Scientist: What surface of the target does the binder cover?

Colleague: The target is a DinB family protein from Brevibacillus agri, and the patch in question combines parts of its helices with short strands and neighbouring loops. All structures and outcomes here are computed, and none is confirmed by experiment.

Scientist: The target sequence is: MLGHLCDSAINNLARFVRAQTEQPYALIPYQQDEWVKAQAYQARPAFEIVQLWSSLNRSVVAVMAAMPPAACEHACILADGTTVSLRWLMEDYVAHMGHHLGQLSGSLARARRLTSIPFGDALRAQK

The starting binder, a nanobody numbered sequentially along its chain, is: QVQLVESGGGLVQAGGSLRLSCTASGRPISNFLVAWFRQAPGKERDRVSAIRVRGGSTWYHDSVKGRFTISRDNAKNTVYLQMNSLKPEDTAVYYCAAVYPGIDLGPDAYDYWGQGTQVTVSS

Folding the sequences together gives this model.
């Protein structure tokens, strides 16, 4: 579960950076199962994966917070052909991660650490 | 678990209109990607239109652009396909399909499917 979130952070960090200058931005999808396999998360200590997730998402927050407001409205073409704004894409990332973090409720200490990252503040700053 | 039920199909003369409904049960589809597919006899099933229910972003196959409109009503847990200026080549079984969206999913990666509703357009 958490390894998938690390891969999501890696890919979406790149998307949030590139969509600021590529207009419209055509999203390149990734294969989640192949990424998890290549990263070999099952052979890695859990605390290492938590630290990776935290560091990646702090970078995501920094990118969101520094983004020029006009860039939030850039068009992004998704893998299924639908078009959304970069703002929508960032909001979707946070909502999707929140959904999966809710599924980790049996790991309360881990969930508390993961929820300390200020995505909401960064997204609100763009309004 | 999501169950999808289509309605609104039927027989209509060319140039006419129909509105298809896809009502979901089991859980809300307010964050889902929902699509209409159609399959004519002897042909492959093709995606006609799609909507990301959160935000309302849409996609249309070129053969239906300007004639078909996909929409949603989250209060009724329902997605609609308004079909105007119908042609005989629109004759098919229409299926509603849904998936909890990953933005990396391609156009045919849907998990939940309805039973289909027949649309017949006569000349």
């Amino acid at each position: 579960m958490l390894g998938h979130l690390c891969d999501s952070a890696i890919n979406n960090l790149a998307r949030f950076v590139r969509a600021q200058t590529e207009q419209p931005y055509a999203l390149i999808p990734y294969q989640q199962d192949e990424w998890v396999k290549a990263q070999a998360y099952q052979a890695r200590p859990a605390f290492e994966i938590v630290q990776l997730w935290s560091s990646l998402n702090r970078s995501v927050v920094a990118v969101m917070a520094a983004m020029p407001p006009a860039a939030c409205e850039h068009a992004c073409i998704l893998a299924d052909g639908t078009t959304v704004s970069l703002r929508w894409l960032m909001e979707d990332y946070v909502a999707h991660m929140g959904h999966h973090l809710g599924q980790l409720s049996g790991s309360l200490a881990r969930a508390r650490r993961l929820t300390s990252i200020p995505f909401g503040d960064a997204l609100r700053a763009q309004k | 678990q999501v169950q999808l039920v289509e309605s609104g199909g039927g027989l209509v003369q060319a140039g006419g209109s129909l509105r298809l409904s896809c009502t979901a049960s089991g859980r809300p589809i307010s964050n889902f990607l929902v699509a209409w597919f159609r399959q004519a006899p002897g042909k492959e099933r093709d995606r006609v239109s799609a909507i990301r229910v959160r935000g309302g972003s849409t996609w249309y196959h070129d053969s239906v652009k300007g004639r078909f409109t996909i929409s949603r009503d989250n209060a009724k847990n329902t997605v609609y396909l308004q079909m105007n200026s119908l042609k005989p080549e629109d004759t098919a079984v229409y299926y509603c399909a849904a998936v909890y969206p990953g933005i990396d999913l391609g156009p045919d990666a849907y998990d939940y499917w309805g039973q289909g509703t027949q649309v017949t357009v006569s000349s």

Following Ser57Phe in the binder's CDR2, how does binding compare with the start?

Colleague: It is predicted to be worse. Neither version settles into a reliable pose, so contacts cannot say why. The start remains the working design.

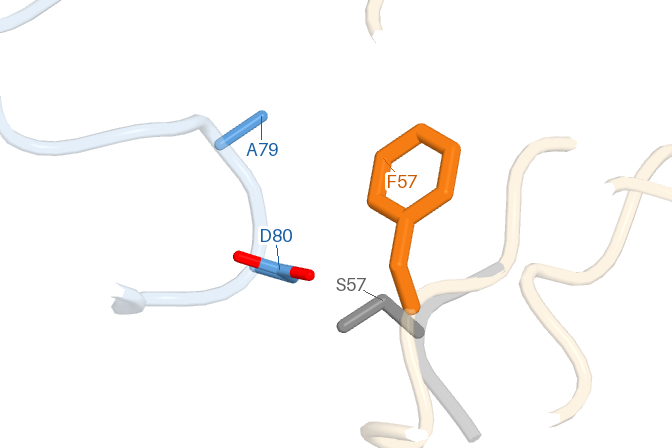
Ser57Phe near target Ala79 and Asp80, with the old binder laid onto the new pose; close-ups show old side chains gray, new ones orange and target residues blue. Only one of the repeated predictions is pictured each time, with dashes for its possible hydrogen bonds; a bond that most other predictions lack is treated as absent in the text.

Scientist: Is Leu33Ile, in CDR1, a gain-of-affinity substitution?

Colleague: No, it reduces predicted affinity. The side chain stays hydrophobic and only moves its branch, but with the pose still uncertain, the cause is unclear.

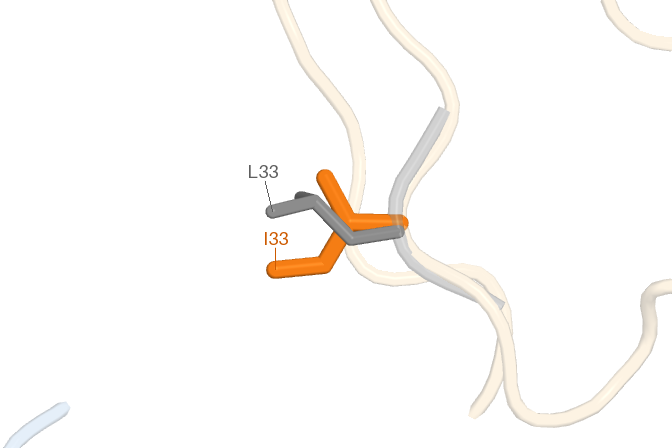
Leu33Ile, with the old binder laid onto the new pose and no target residue close enough to draw.

Scientist: Does the Ile103Met variant, changed in CDR3, hold the target more tightly?

Colleague: Seemingly not; its modelled grip loosens. The more flexible methionine yields no trustworthy pose either, so the start stays.

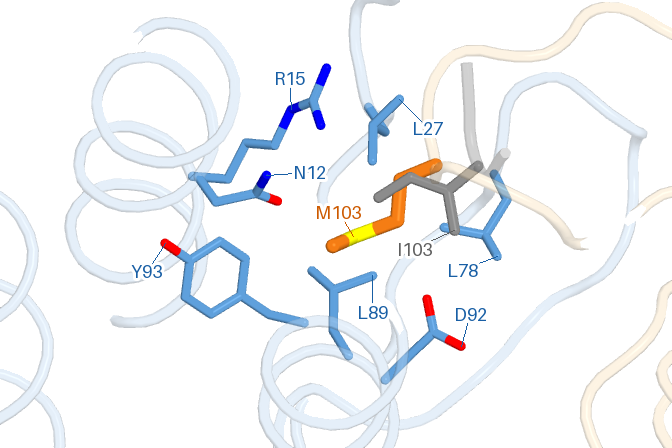
Ile103Met with target residues including Leu27, Leu78 and Leu89.

Scientist: How do Arg52Ile and Gly55Glu in CDR2, together with Ile103Pro, affect the bound state?

Colleague: It is predicted to be greatly stabilised, and a definite pose emerges. Ile52 rests against the target's Thr82 and Trp88, and Glu55 also lies on Trp88. Pro103 nestles against target Leu27 and Leu89, with a backbone-to-backbone hydrogen bond to Ala79. Nonpolar side chains plausibly suit these greasy surfaces, though no single substitution can take the credit. All three enter the working design.

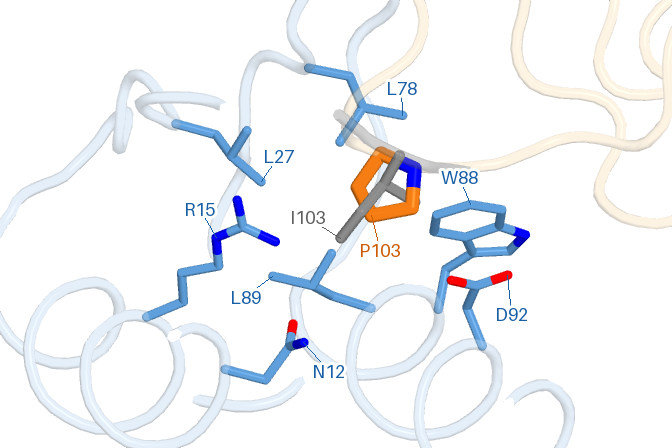
Ile103Pro with target residues including Leu27, Trp88 and Leu89.

Scientist: Does Pro107Asn, in CDR3, make the binder less effective?

Colleague: Yes, far less, by prediction. Pro107 leans on the target's Asp80, whereas asparagine leaves no dependable pose. The proline ring may help hold the loop in shape.

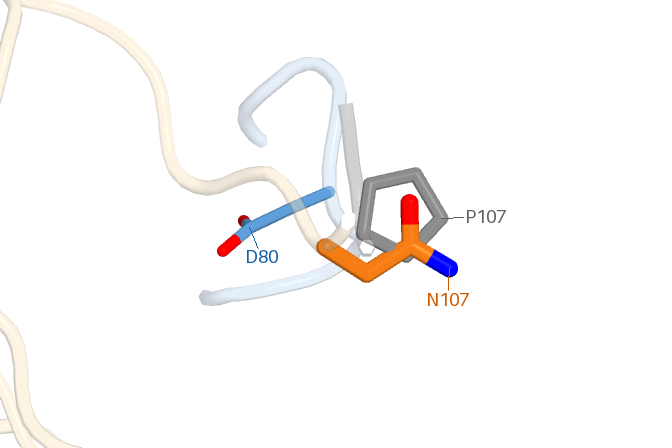
Pro107Asn beside target Asp80, with the variant laid onto the earlier design's pose.

Scientist: Following Pro103Asn, how does the binder compare with the working design?

Colleague: It is expected to bind much worse. With a polar amide replacing the ring that meets target Leu27 and Leu89, the pose becomes uncertain. This isolates Pro103 as important, probably for its compact nonpolar shape and restricted backbone.

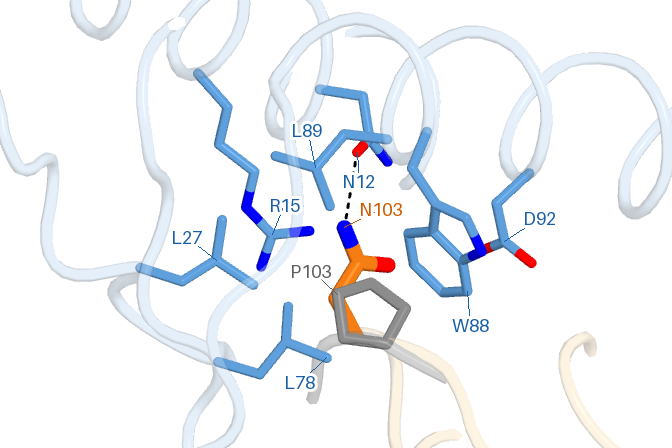
Pro103Asn with target residues including Leu27, Trp88 and Leu89.

Scientist: Does Pro101Gln, also in CDR3, raise affinity?

Colleague: No, computed affinity falls sharply and the pose is no longer reliable. Pro101 only grazes the target's Trp88 and Asp92, so I suspect its value lies in shaping the loop.

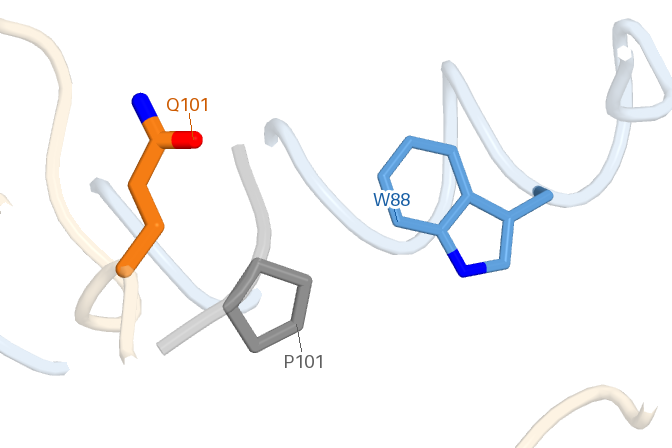
Pro101Gln beside target Trp88, with the variant laid onto the earlier design's pose.

Scientist: Does the Leu33Lys variant hold on more tightly?

Colleague: Seemingly yes, with a much firmer predicted grip. Leucine hardly reaches the target's Asp80, while lysine forms a salt bridge with it. The added positive charge likely explains the gain, even though the binder's framework residue Arg47 stops resting on Asp80. Lys33 joins the working design.

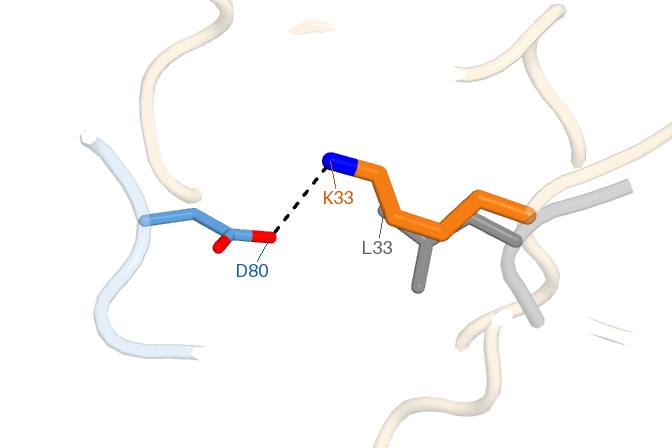
Leu33Lys beside target Asp80.

Scientist: What do Ser57Leu, Pro101Arg and Pro103Asn together do to the bound state?

Colleague: They strongly destabilise it in the model. Arg101 trades packing on target Trp88 for a salt bridge to Asp92. Asn103 also hydrogen-bonds to Asp92 and lies against Leu78 and Trp88, but gives up Leu27, Leu89 and the Ala79 backbone bond. Leu57 loses serine's hydrogen bond to the target's Thr83 backbone, and the binder's Asp104 lets go of target Pro29 and Tyr30. The new polar bonds apparently cannot repay those losses, though the blame cannot be divided.

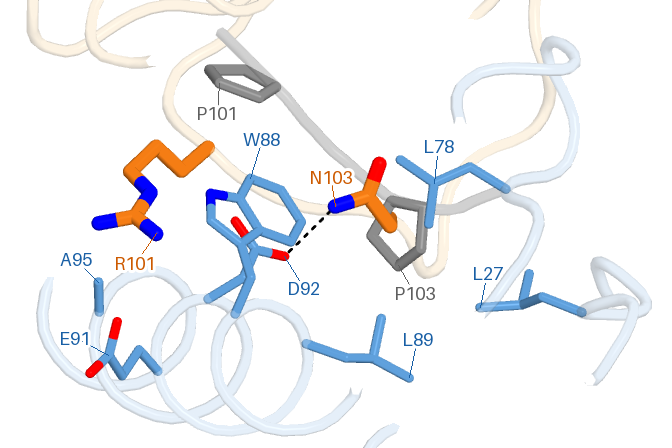
Pro103Asn and Pro101Arg with target residues including Leu78, Trp88 and Asp92.

Scientist: Do Asp104Glu, Leu105Arg and Tyr110Trp, all in CDR3, make the binder less effective?

Colleague: Yes, the predicted loss is large. Glu104 keeps aspartate's contacts with target Arg15, Pro29 and Tyr30. Position 105 goes from brushing target Ala79 and Asp80 to a backbone bond with Asp80, while Trp110 loses tyrosine's faint touch there. These modest changes do not explain the drop.

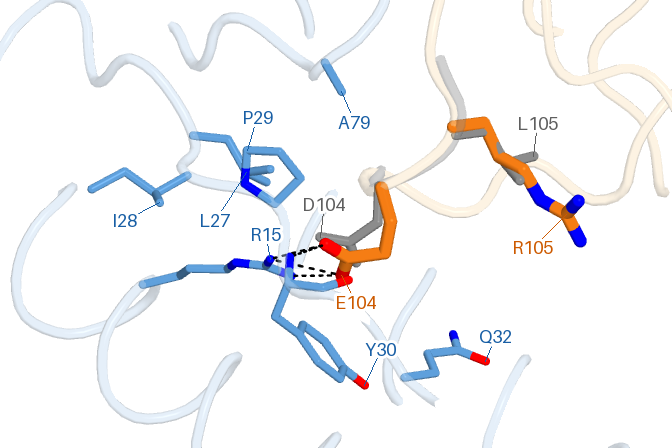
Asp104Glu and Leu105Arg with target residues including Arg15, Pro29, Tyr30 and Ala79.

Scientist: With Pro107Arg, how does binding compare?

Colleague: It is predicted to be worse. Arginine lies against target Asp80 as proline does, without forming a salt bridge, and binder Arg47 regains contact there. As with asparagine, losing proline's rigidity may be the cost.

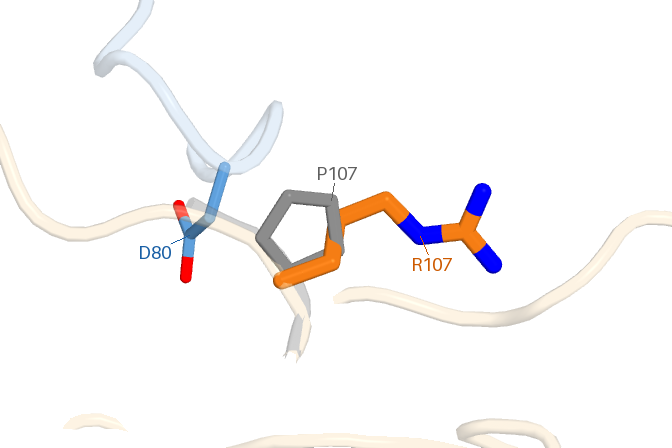
Pro107Arg beside target Asp80.

Scientist: Is Tyr110His a gain-of-affinity substitution?

Colleague: No, it greatly reduces modelled affinity. Tyrosine only skims target Asp80; histidine makes no lasting contact, and the pose shifts. So light a contact hardly accounts for this, and tyrosine may instead support the CDR3 loop.

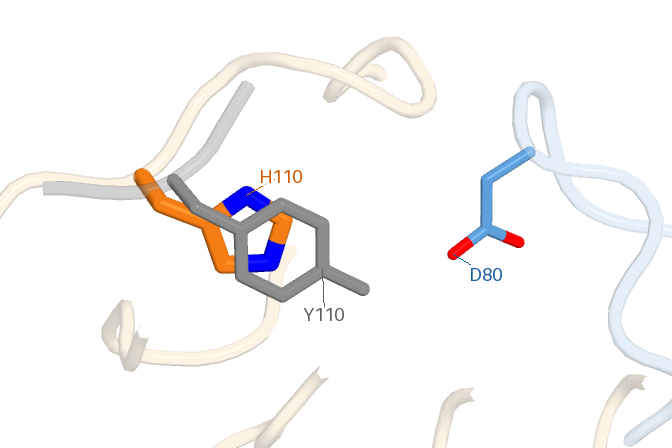
Tyr110His near target Asp80.

Scientist: Does a variant with Ile52Tyr, Tyr100Ile in CDR3 and Pro107Leu grip more tightly?

Colleague: Seemingly not; its predicted grip loosens drastically. No credible pose remains to replace the one with Ile52 on target Thr82 and Trp88, Tyr100 just reaching Ala95 and His96, and Pro107 on Asp80. Tyrosine could be too bulky at 52, but the other substitutions could equally be responsible.

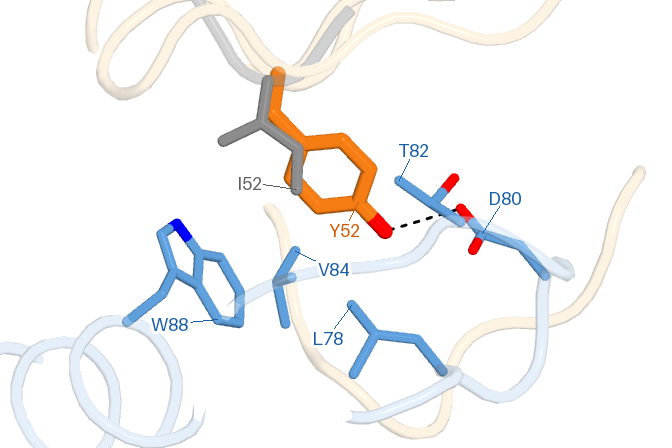
Ile52Tyr with target residues including Thr82, Val84 and Trp88.

Scientist: How would you characterise the effect of Ile52Leu on the bound state?

Colleague: It is computed to be destabilised. Leucine still meets target Thr82 and Trp88, and binder Arg47 returns to Asp80, but Pro101 slips off target Trp88 and Pro103 off Leu27. Isoleucine's branching may seat the neighbouring CDR3 better.

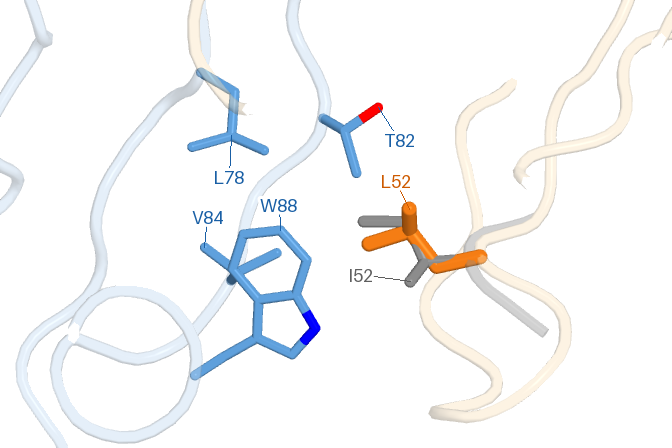
Ile52Leu with target Leu78, Thr82, Val84 and Trp88.

Scientist: Does Asp104Glu alone render the binder less effective?

Colleague: Yes, according to the prediction. Both acids form a salt bridge with target Arg15, pack against Pro29 and Tyr30, and hydrogen-bond to the Tyr30 backbone. The contacts offer no explanation; perhaps the longer chain fits less comfortably.

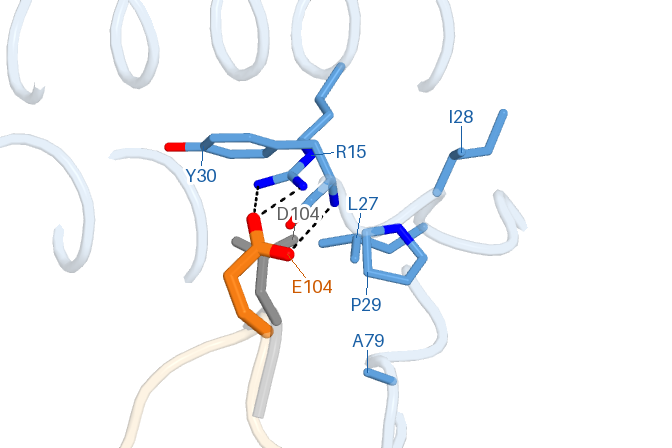
Asp104Glu with target residues including Arg15, Pro29 and Tyr30.

Scientist: Following Ser57Phe, this time on the current working design, how does the binder compare?

Colleague: It is predicted to bind better. Serine's hydrogen bond to the target's Thr83 backbone gives way to an aromatic ring on Val84 and Trp88. Binder Glu55 gains a hydrogen bond to Trp88, Trp59 settles on Thr82 and Arg47 on Asp80, although Ile52 leaves Thr82 and Pro103 leaves Leu27. Phe57 is carried forward. The same substitution hurts the starting design, so it probably pays only once the binder sits where the ring can cover this hydrophobic patch.

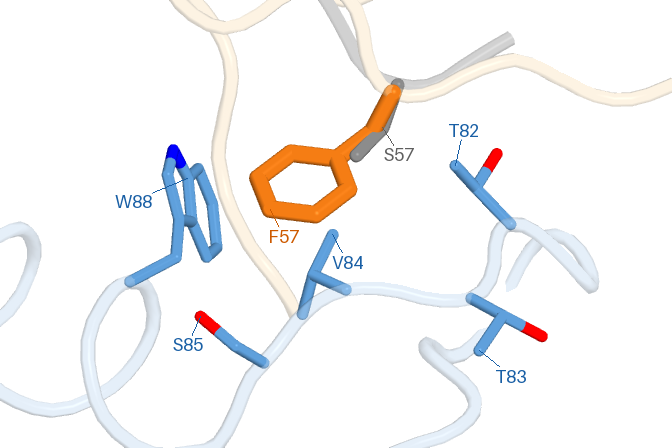
Ser57Phe with target residues including Thr83, Val84 and Trp88.

Scientist: Do Lys33Val, Phe57Ser and Leu105Ser together improve affinity?

Colleague: No, predicted affinity drops steeply. Val33 cannot form the salt bridge to target Asp80. Ser57 recovers the Thr83 bond but uncovers Val84 and Trp88, and the binder's Glu55 hydrogen bond and Trp59 packing on Thr82 disappear. Ser105 keeps leucine's backbone bond to Asp80. Removing two previously helpful side chains is the likely cause, though serine's share at 105 is unknown.

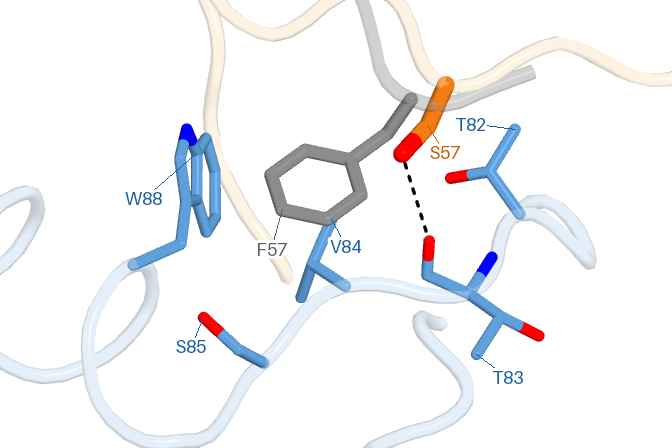
Phe57Ser with target residues including Thr83, Val84 and Trp88.

Scientist: Which design comes out best overall?

Colleague: The one carrying Leu33Lys, Arg52Ile, Gly55Glu, Ser57Phe and Ile103Pro. It has a confidently modelled interface and is predicted to bind far better than the start.

Its sequence is: QVQLVESGGGLVQAGGSLRLSCTASGRPISNFKVAWFRQAPGKERDRVSAIIVREGFTWYHDSVKGRFTISRDNAKNTVYLQMNSLKPEDTAVYYCAAVYPGPDLGPDAYDYWGQGTQVTVSS

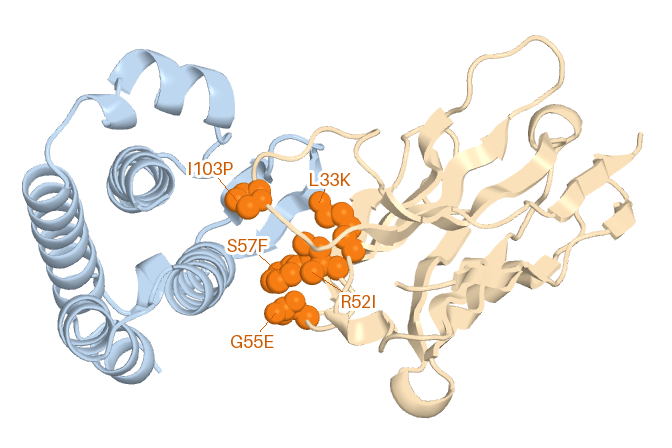
The final complex, with the target pale blue, the binder pale orange and side chains that differ from the start as orange spheres.

Scientist: So what does this target want from a binder?

Colleague: The predictions favor covering its hydrophobic patch around Trp88, Val84 and Leu89. That means isoleucine at binder position 52, an aromatic ring at 57 and prolines at 101 and 103, with Glu55 hydrogen-bonding to Trp88 and Trp59 lying on the target's Gly81 and Thr82.

They also favor complementary charges: binder Lys33 and Arg47 form salt bridges with target Asp80, and the short acid Asp104 pairs with Arg15. Backbone bonds from binder positions 103 and 105 tie CDR3 to the target's Ala79 and Asp80.

They argue against replacing the CDR3 prolines at 101, 103 and 107 with polar residues, or disturbing Tyr110 because its contact looks minor. Even swaps as mild as Ile52Leu and Asp104Glu carry a predicted cost.